# Lecture Notes: Designing an Antibody Fv against Gas Vesicle G

Target, gas vesicle G from Clostridia: MFLLDDILLFPVKGPAWVIKQIIDRAQEELYDPHKVKMELLELQLLYEMGEISEEEYISRETELLERLREIREYELARRED

Starting antibody Fv, heavy-chain then light-chain variable domain, each numbered sequentially: VH: QVQLVQSGAEVKKPGSSVKVSCKASGGTLSRSIVSWVRQAPGQGLEWMGWILTGYGLENYAQKFQGRVIITADESSNTAYMELNSLKSEDTAVYYCAKAQNGRNSPLLPYSNYGLDIWGQGTMVTVSS VL: DIVLTQTPLSLPVSLGDQASISCRSSQSPSLLSLLISYHWYLQKPGQSPKLLIYKVSNRASGVPDRFSGSGSGTDFTLKISRVEAEDLGVYFCSQSSPFLPSTFGAGTKLELK

Modelled complex:
Amino acid sequence: MFLLDDILLFPVKGPAWVIKQIIDRAQEELYDPHKVKMELLELQLLYEMGEISEEEYISRETELLERLREIREYELARRED
Amino acid sequence: QVQLVQSGAEVKKPGSSVKVSCKASGGTLSRSIVSWVRQAPGQGLEWMGWILTGYGLENYAQKFQGRVIITADESSNTAYMELNSLKSEDTAVYYCAKAQNGRNSPLLPYSNYGLDIWGQGTMVTVSS
Amino acid sequence: DIVLTQTPLSLPVSLGDQASISCRSSQSPSLLSLLISYHWYLQKPGQSPKLLIYKVSNRASGVPDRFSGSGSGTDFTLKISRVEAEDLGVYFCSQSSPFLPSTFGAGTKLELK
């Protein structure tokens, strides 16, 4: 009796639920603060080594910091759920 | 031109918490690294941590990890340091400080320019 | 954590003397050493610390040219060419980086003989 109810729910639930899992997993990989922090470290090393100009450093730093802000906003939005 | 003004002295019991405020005037704390440094009576300087306002980037000294929370409220132009589970050894003057930075300058390399803007300090006394 | 060892811990002087304070870093040479900066502060009694020298050798705004910083690798020096009464107090070396914990030396008290 228990298995019949579970079997009937899987077909209706499965496709939408699977799509949601894929979207959630992709968002978690996109919003990884450790990756952005490592990119910032590498960028700082390139700048201190003289491999990039100050203007290029500021531009790339701004992009990475704005990405950290997006990650924070994503994490705060998740907690409201 | 930026000035940092801290909240007044506090007397606390062991086991309690303290939250020290650091309000900026003559400039903004937006896109700023705000550091916290303490000094026990007759002792040297001890770095506690910093926050990069608005980006969620923080760093804490290992000694204070789990007891200190550094935050900032950009709308009130104020940074905060909260220290929990106070002990008598936490009796000290607490300073907020920051490096001067320009509006179009690198943020993280300029964090290496030393702390040239300091608050007046907040004495926190922990006694029974 | 990077340990900064200052010598001497106390430095008695007469006004007009030259003074020299040393700071040794426990940091081993590495590529990450490029991200570590070293600074000097002066704290007078009852005051907040004041930045004197940043990034080894650069004088902060308003700091007289009798103050100079030098060093490389793990050894750094602050020199005062002619000590004035306003220079008395405790000198701290420090280190900072964007992602590593910052630290301070124990301090050197510059005081009159």

Every structure and every effect on binding described here was predicted by computer; none was measured.

## 1. Heavy-chain serine 105 to asparagine

The first trial edited the third heavy-chain loop, CDR-H3. Heavy-chain Ser105 made only marginal contact with target Ile58 and Glu61. The edit kept the side chain polar but made it larger.

What the asparagine variant was predicted to do to binding, relative to the working design, was essentially nothing, so the starting design was kept. In the model, Asn105 held no lasting contact with the target, and heavy-chain Leu108 no longer rested against target Gln44. Since Ser105 had contributed little, there was probably little to lose by replacing it.

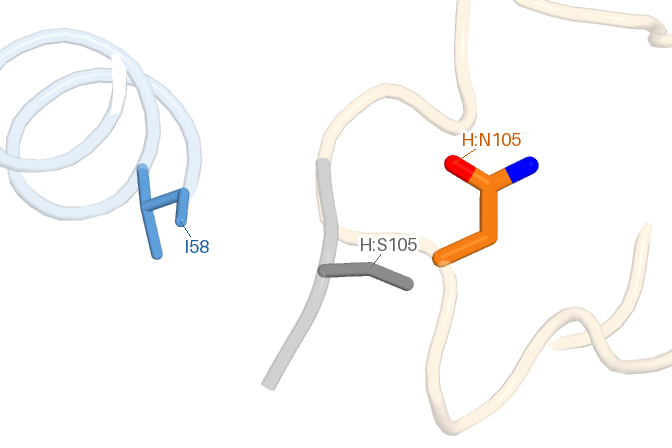
Close-up of heavy-chain serine 105 to asparagine, with the old side chain in gray, the new one in orange and target Ile58 in blue. In every panel, a dashed line is a polar contact in that particular model; only those that persist from model to model count as bonds in the text.

## 2. Heavy-chain glycine 54 to valine

Heavy-chain Gly54, in CDR-H2, only grazed target Arg69 and Arg72. Valine gave this position a branched hydrophobic side chain.

With valine 54, predicted binding came out about equal to that of the working design, which stayed unchanged. The backbone of Val54 now hydrogen-bonded to target Arg69, and heavy-chain Glu58 formed a salt bridge with target Arg72. Against that, heavy-chain Leu107 lost its contact with target Leu65. The polar gains and the hydrophobic loss may roughly have cancelled.

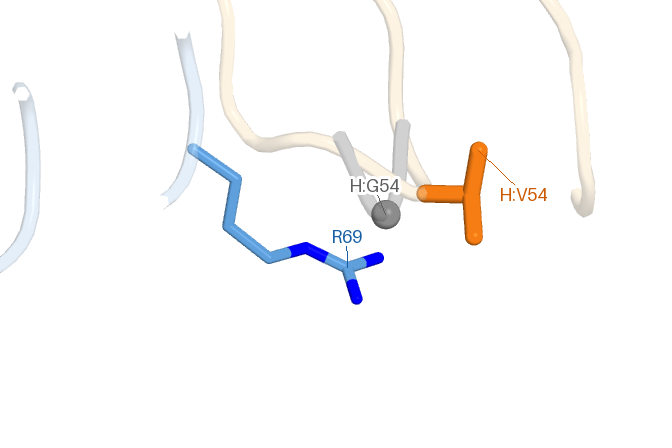
Close-up of heavy-chain glycine 54 to valine, with the old binder laid onto the new pose and target Arg69 shown.

## 3. Heavy-chain leucine 108 to alanine

In the working design, heavy-chain Leu108 of CDR-H3 lay against target Leu40 and Gln44, and its backbone hydrogen-bonded to target Glu61. The edit cut the side chain back to a single methyl group.

With alanine 108, the binder was predicted to hold the target just as tightly, and the working design stood. Ala108 itself only brushed Glu61. Nearby, heavy-chain Asn104 reached target Ile58, Ser105 hydrogen-bonded to Glu61, and Leu107 came to rest on Leu40. Heavy-chain Tyr55 lost target Glu66, while Pro106 lost Glu54 and Tyr57. The new contacts may have made up for the missing leucine side chain.

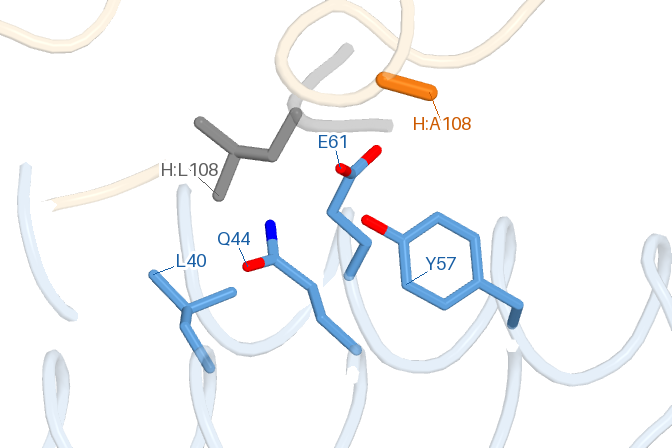
Close-up of heavy-chain leucine 108 to alanine, with target Leu40, Gln44, Tyr57 and Glu61 shown.

## 4. Heavy-chain glycine 56 to aspartate

Heavy-chain Gly56, in CDR-H2, was in slight contact with target Arg72. Aspartate placed a negative charge near that positively charged residue, a pairing that looks attractive on paper.

Assessed by prediction, the aspartate 56 variant performed like the working design, which was not replaced. No salt bridge appeared: Asp56 had no lasting contact with the target. Heavy-chain Leu107 also lost target Leu65, and light-chain Leu32 lost target Leu41. Opposite charge alone was evidently not enough to produce a contact in the model.

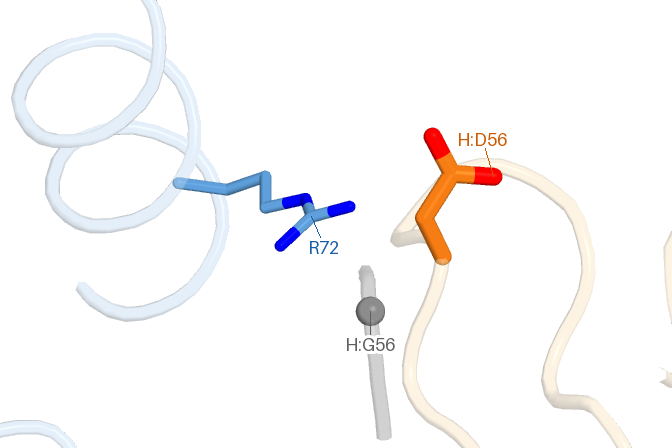
Close-up of heavy-chain glycine 56 to aspartate, with target Arg72 shown.

## 5. Heavy-chain tyrosine 110 to lysine

Heavy-chain Tyr110, in CDR-H3, had no lasting contact with the target. The edit exchanged an aromatic side chain for a long, positively charged one.

What the lysine variant was predicted to do to binding, relative to the working design, was again essentially nothing, and the starting design was retained. Lys110 did form a salt bridge with target Glu54, and light-chain Leu34 gained contact with target Glu48. However, heavy-chain Tyr55 lost Glu66, and Pro106 lost both Glu54 and Tyr57. The new charge pair was probably offset by these losses.

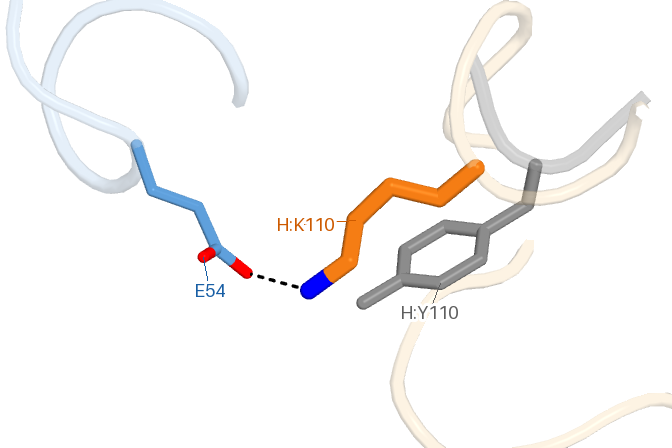
Close-up of heavy-chain tyrosine 110 to lysine, with target Glu54 shown.

## 6. Heavy-chain leucine 108 to tyrosine

This trial returned to heavy-chain Leu108, still resting on target Leu40 and Gln44 and hydrogen-bonded through its backbone to Glu61. This time the side chain became larger and aromatic.

With tyrosine 108, predicted binding came out about equal to that of the working design, so the edit was not carried forward. The modelled pose shifted, and Tyr108 settled against target Tyr47 and Tyr57. Heavy-chain Arg103 gained a hydrogen bond to Tyr47 and a salt bridge with Glu54, and Ser105 gained a hydrogen bond to Glu61. Heavy-chain Leu57 lost target Lys37, and Pro106 lost Glu54 and Tyr57. One set of contacts seems to have been traded for another of similar worth.

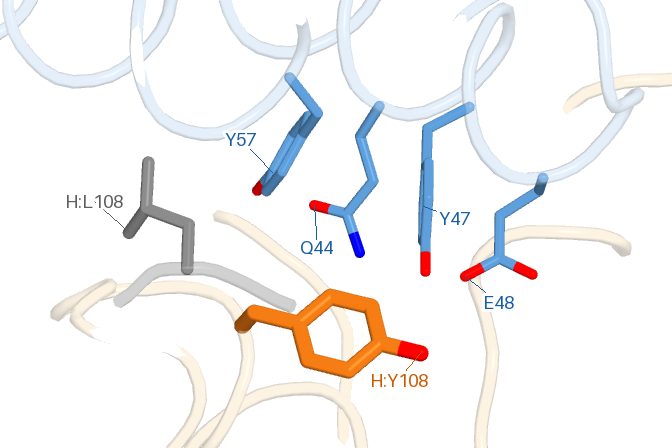
Close-up of heavy-chain leucine 108 to tyrosine, with the old binder laid onto the new pose and target Gln44, Tyr47, Glu48 and Tyr57 shown.

## 7. Heavy-chain serine 111 to methionine

Heavy-chain Ser111, near the end of CDR-H3, had no lasting contact with the target. Methionine replaced its small polar side chain with a long, flexible hydrophobic one.

With methionine 111, the binder was predicted to hold the target more tightly, and this variant became the working design. Met111 lay against target Gln44. Heavy-chain Arg103 now formed a salt bridge with Glu54, and Ser105 hydrogen-bonded to Glu61. Pro106 moved onto Glu61, giving up Glu54, Tyr57 and Ile58. The longer side chain probably helped by reaching a surface that serine could not, though the rearranged loop may have mattered as much.

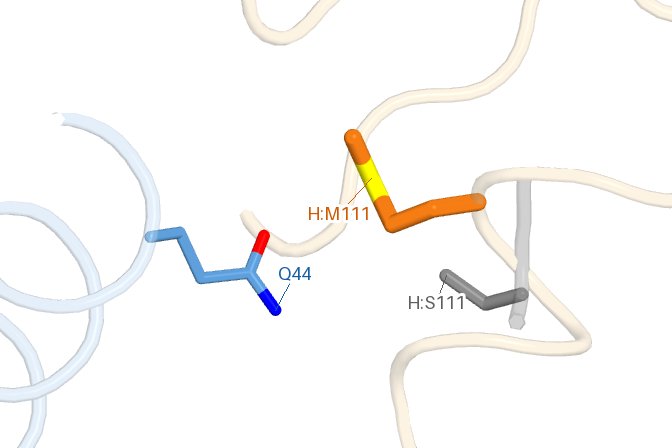
Close-up of heavy-chain serine 111 to methionine, with target Gln44 shown.

## 8. Heavy-chain arginine 103 to histidine

In the new working design, heavy-chain Arg103 lay against target Glu54 and formed a salt bridge with it. Histidine is shorter and less reliably charged.

Assessed by prediction, the histidine 103 variant performed like the working design, and arginine was kept. His103 stayed in contact with Glu54 and hydrogen-bonded to it. Keeping a polar link to this acidic residue may explain why little changed.

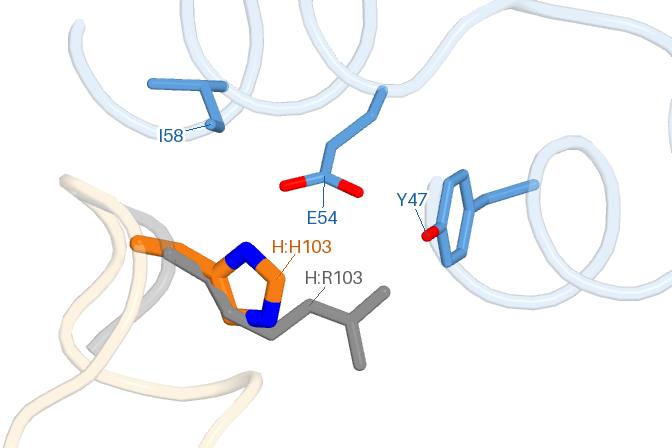
Close-up of heavy-chain arginine 103 to histidine, with target Tyr47, Glu54 and Ile58 shown.

## 9. Light-chain leucine 35 to threonine

Light-chain Leu35, in CDR-L1, rested on target Leu41, Gln44 and Leu45. Threonine is smaller and carries a hydroxyl group.

What the threonine variant was predicted to do to binding, relative to the working design, was essentially nothing, and leucine 35 remained. Thr35 kept contact with Gln44 and Leu45 but lost Leu41, while its backbone hydrogen-bonded to Gln44. Heavy-chain Leu108 also reached target Ile58. These gains may have balanced the smaller hydrophobic contact.

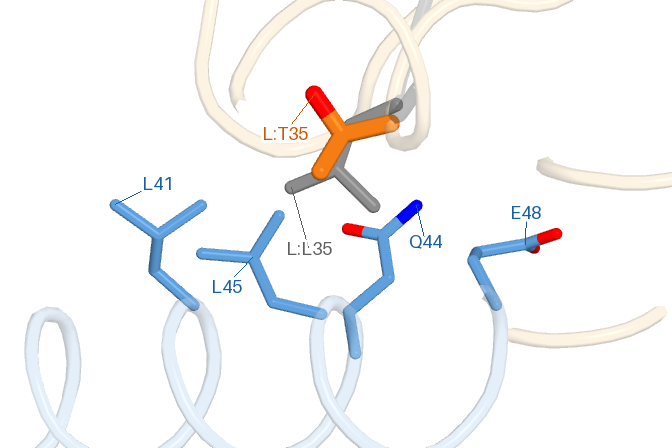
Close-up of light-chain leucine 35 to threonine, with target Leu41, Gln44, Leu45 and Glu48 shown.

## 10. Light-chain phenylalanine 99 to isoleucine

Light-chain Phe99, in CDR-L3, lay against target Leu40 and Leu41. Isoleucine is also hydrophobic, but smaller and not aromatic.

With isoleucine 99, predicted binding came out weaker than for the working design, so phenylalanine was kept. Ile99 still touched Leu41 but no longer Leu40. The likely reason is size: the smaller side chain covered less of this leucine surface.

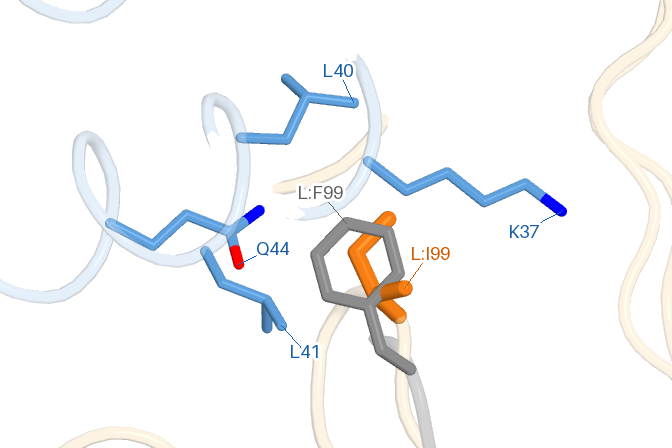
Close-up of light-chain phenylalanine 99 to isoleucine, with target Lys37, Leu40, Leu41 and Gln44 shown.

## 11. Heavy-chain serine 105 to histidine

Heavy-chain Ser105 now hydrogen-bonded to target Glu61, unlike in the starting design. Histidine brought a bulkier, aromatic side chain to the same position.

With histidine 105, the binder was predicted to hold the target less tightly, and the working design stayed as it was. His105 rested on target Ile58 instead, without the bond to Glu61. Pro106 gained Glu54 and Tyr57 but lost Glu61 and Leu65; Leu108 gained Leu40, and Leu107 lost Glu61. The bulkier residue probably disturbed an arrangement that suited small serine.

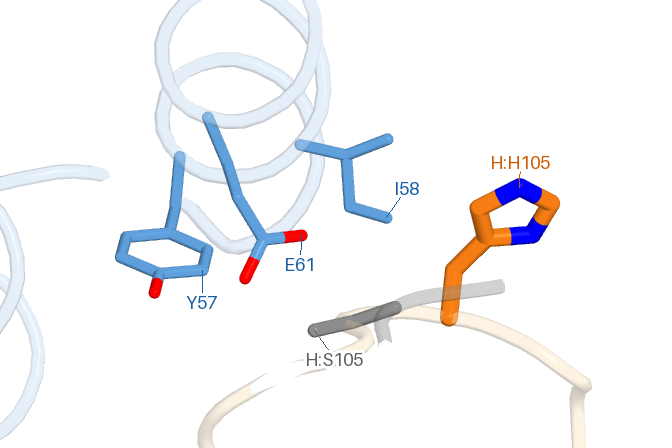
Close-up of heavy-chain serine 105 to histidine, with target Tyr57, Ile58 and Glu61 shown.

## 12. Heavy-chain leucine 108 to alanine, in the new working design

The edit from the third trial was repeated in a changed setting. Heavy-chain Leu108 now lay against target Tyr47, Glu54 and Tyr57.

Assessed by prediction, the alanine 108 variant underperformed the working design, and leucine was retained. Ala108 merely skimmed Glu61, and this time no contacts were gained elsewhere. That absence may be why the same truncation, neutral before, now carried a cost.

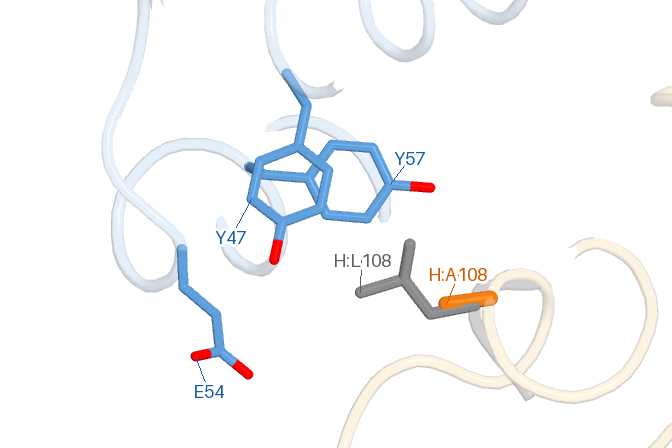
Close-up of heavy-chain leucine 108 to alanine in the new working design, with target Tyr47, Glu54 and Tyr57 shown.

## 13. Heavy-chain arginine 103 to serine

Heavy-chain Arg103 still held its salt bridge with target Glu54. Serine removed both the charge and most of the length.

What the serine variant was predicted to do to binding, relative to the working design, was essentially nothing, and arginine stayed. Ser103 had only a glancing contact with Glu54, while neighbouring Ser105 gained contact with Ile58. Together with the histidine result, this suggests that the salt bridge added little net binding in this setting.

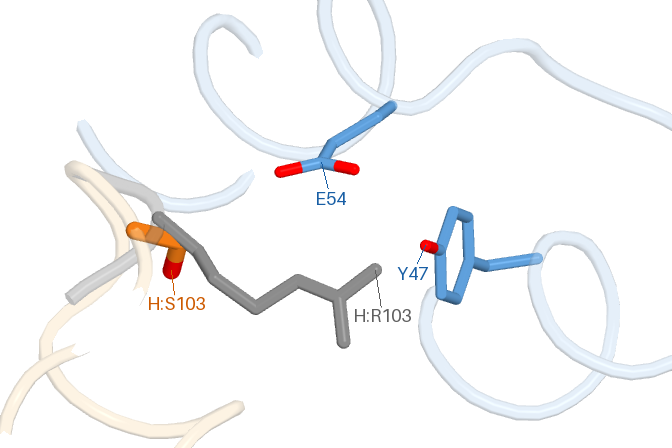
Close-up of heavy-chain arginine 103 to serine, with target Tyr47 and Glu54 shown.

## 14. Heavy-chain asparagine 112 to glutamine

Heavy-chain Asn112, at the end of CDR-H3, was in faint contact with target Glu48. Glutamine has the same amide group on a longer side chain.

With glutamine 112, predicted binding came out about equal to that of the working design, which was left alone. Gln112 hydrogen-bonded to Glu48, and heavy-chain Leu107 reached Leu40. Neither gain registered as better binding, and the contacts do not show why.

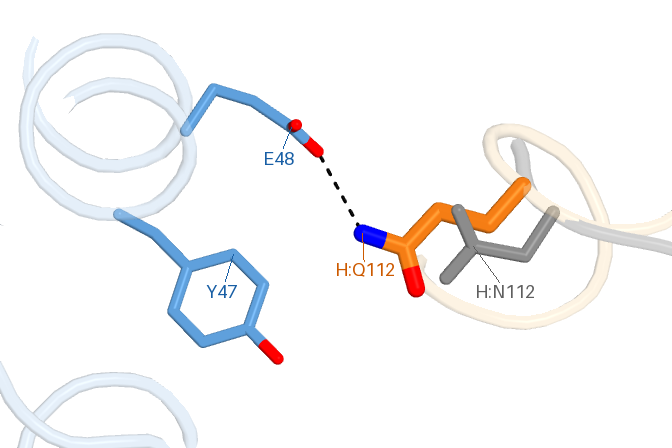
Close-up of heavy-chain asparagine 112 to glutamine, with target Tyr47 and Glu48 shown.

## 15. Heavy-chain proline 109 to asparagine

Heavy-chain Pro109, in CDR-H3, had no lasting contact with the target in the working design. Asparagine replaced a rigid ring with a polar side chain and a freer backbone.

With asparagine 109, the binder was predicted to hold the target far more tightly, and this variant became the working design. Asn109 did not touch the target either. The gains lay elsewhere: heavy-chain Arg31 formed a salt bridge with Glu61, and Tyr55 hydrogen-bonded to Glu66 and Arg69. Losing proline's rigidity may have let the loop settle differently, but the contacts do not establish this.

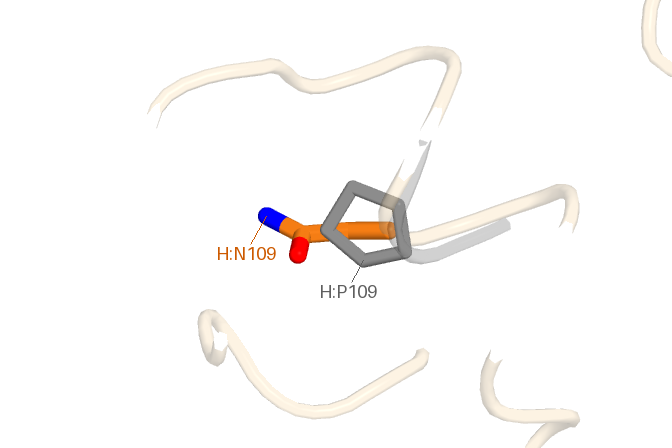
Close-up of heavy-chain proline 109 to asparagine, with no target residue close enough to be drawn.

## The final design

The overall best design carried two edits, heavy-chain serine 111 to methionine and proline 109 to asparagine, and was predicted to bind far better than the start.

Final antibody Fv, heavy-chain then light-chain variable domain: VH: QVQLVQSGAEVKKPGSSVKVSCKASGGTLSRSIVSWVRQAPGQGLEWMGWILTGYGLENYAQKFQGRVIITADESSNTAYMELNSLKSEDTAVYYCAKAQNGRNSPLLNYMNYGLDIWGQGTMVTVSS VL: DIVLTQTPLSLPVSLGDQASISCRSSQSPSLLSLLISYHWYLQKPGQSPKLLIYKVSNRASGVPDRFSGSGSGTDFTLKISRVEAEDLGVYFCSQSSPFLPSTFGAGTKLELK

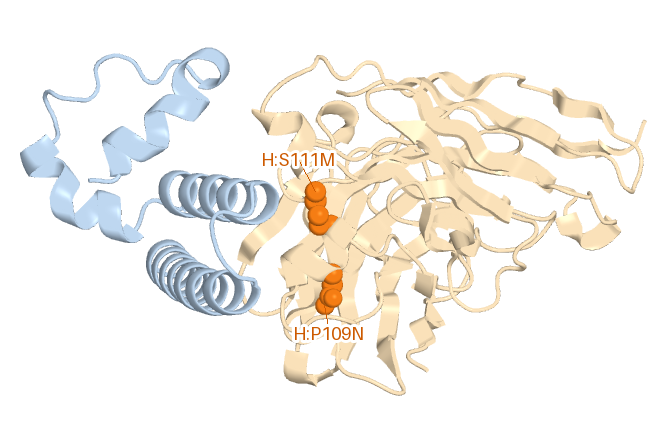
The whole final complex, with the target in pale blue, the binder in pale orange and the side chains that differ from the start as orange spheres.

## What this target wants from a binder

The modelled site was a helical surface where leucines sat among charged residues. The predictions favored hydrophobic side chains over the leucines. Light-chain Phe99 was the clearest case, since isoleucine was predicted to be worse. Light-chain Leu35 lay on the same surface but tolerated threonine. Heavy-chain position 108 favored leucine over alanine in the improved setting; tyrosine was neutral, but was tried only in the original one.

Around the leucines, the final model paired heavy-chain Arg31 with Glu61, and Tyr55 with Glu66 and Arg69. These contacts arrived together, so neither can be credited alone. Heavy-chain position 105 favored a small residue: histidine was predicted to hurt, while asparagine had been neutral in the starting design.

Charge deserves caution. Lysine 110 gained a salt bridge and aspartate 56 did not, yet both were neutral, and Arg103 could be replaced without predicted loss. The predictions favored avoiding cuts to well-placed hydrophobic residues and bulk at position 105. They also favored testing loop positions that touch nothing, because both improvements came from such residues: methionine at 111 and, more strongly, asparagine at 109.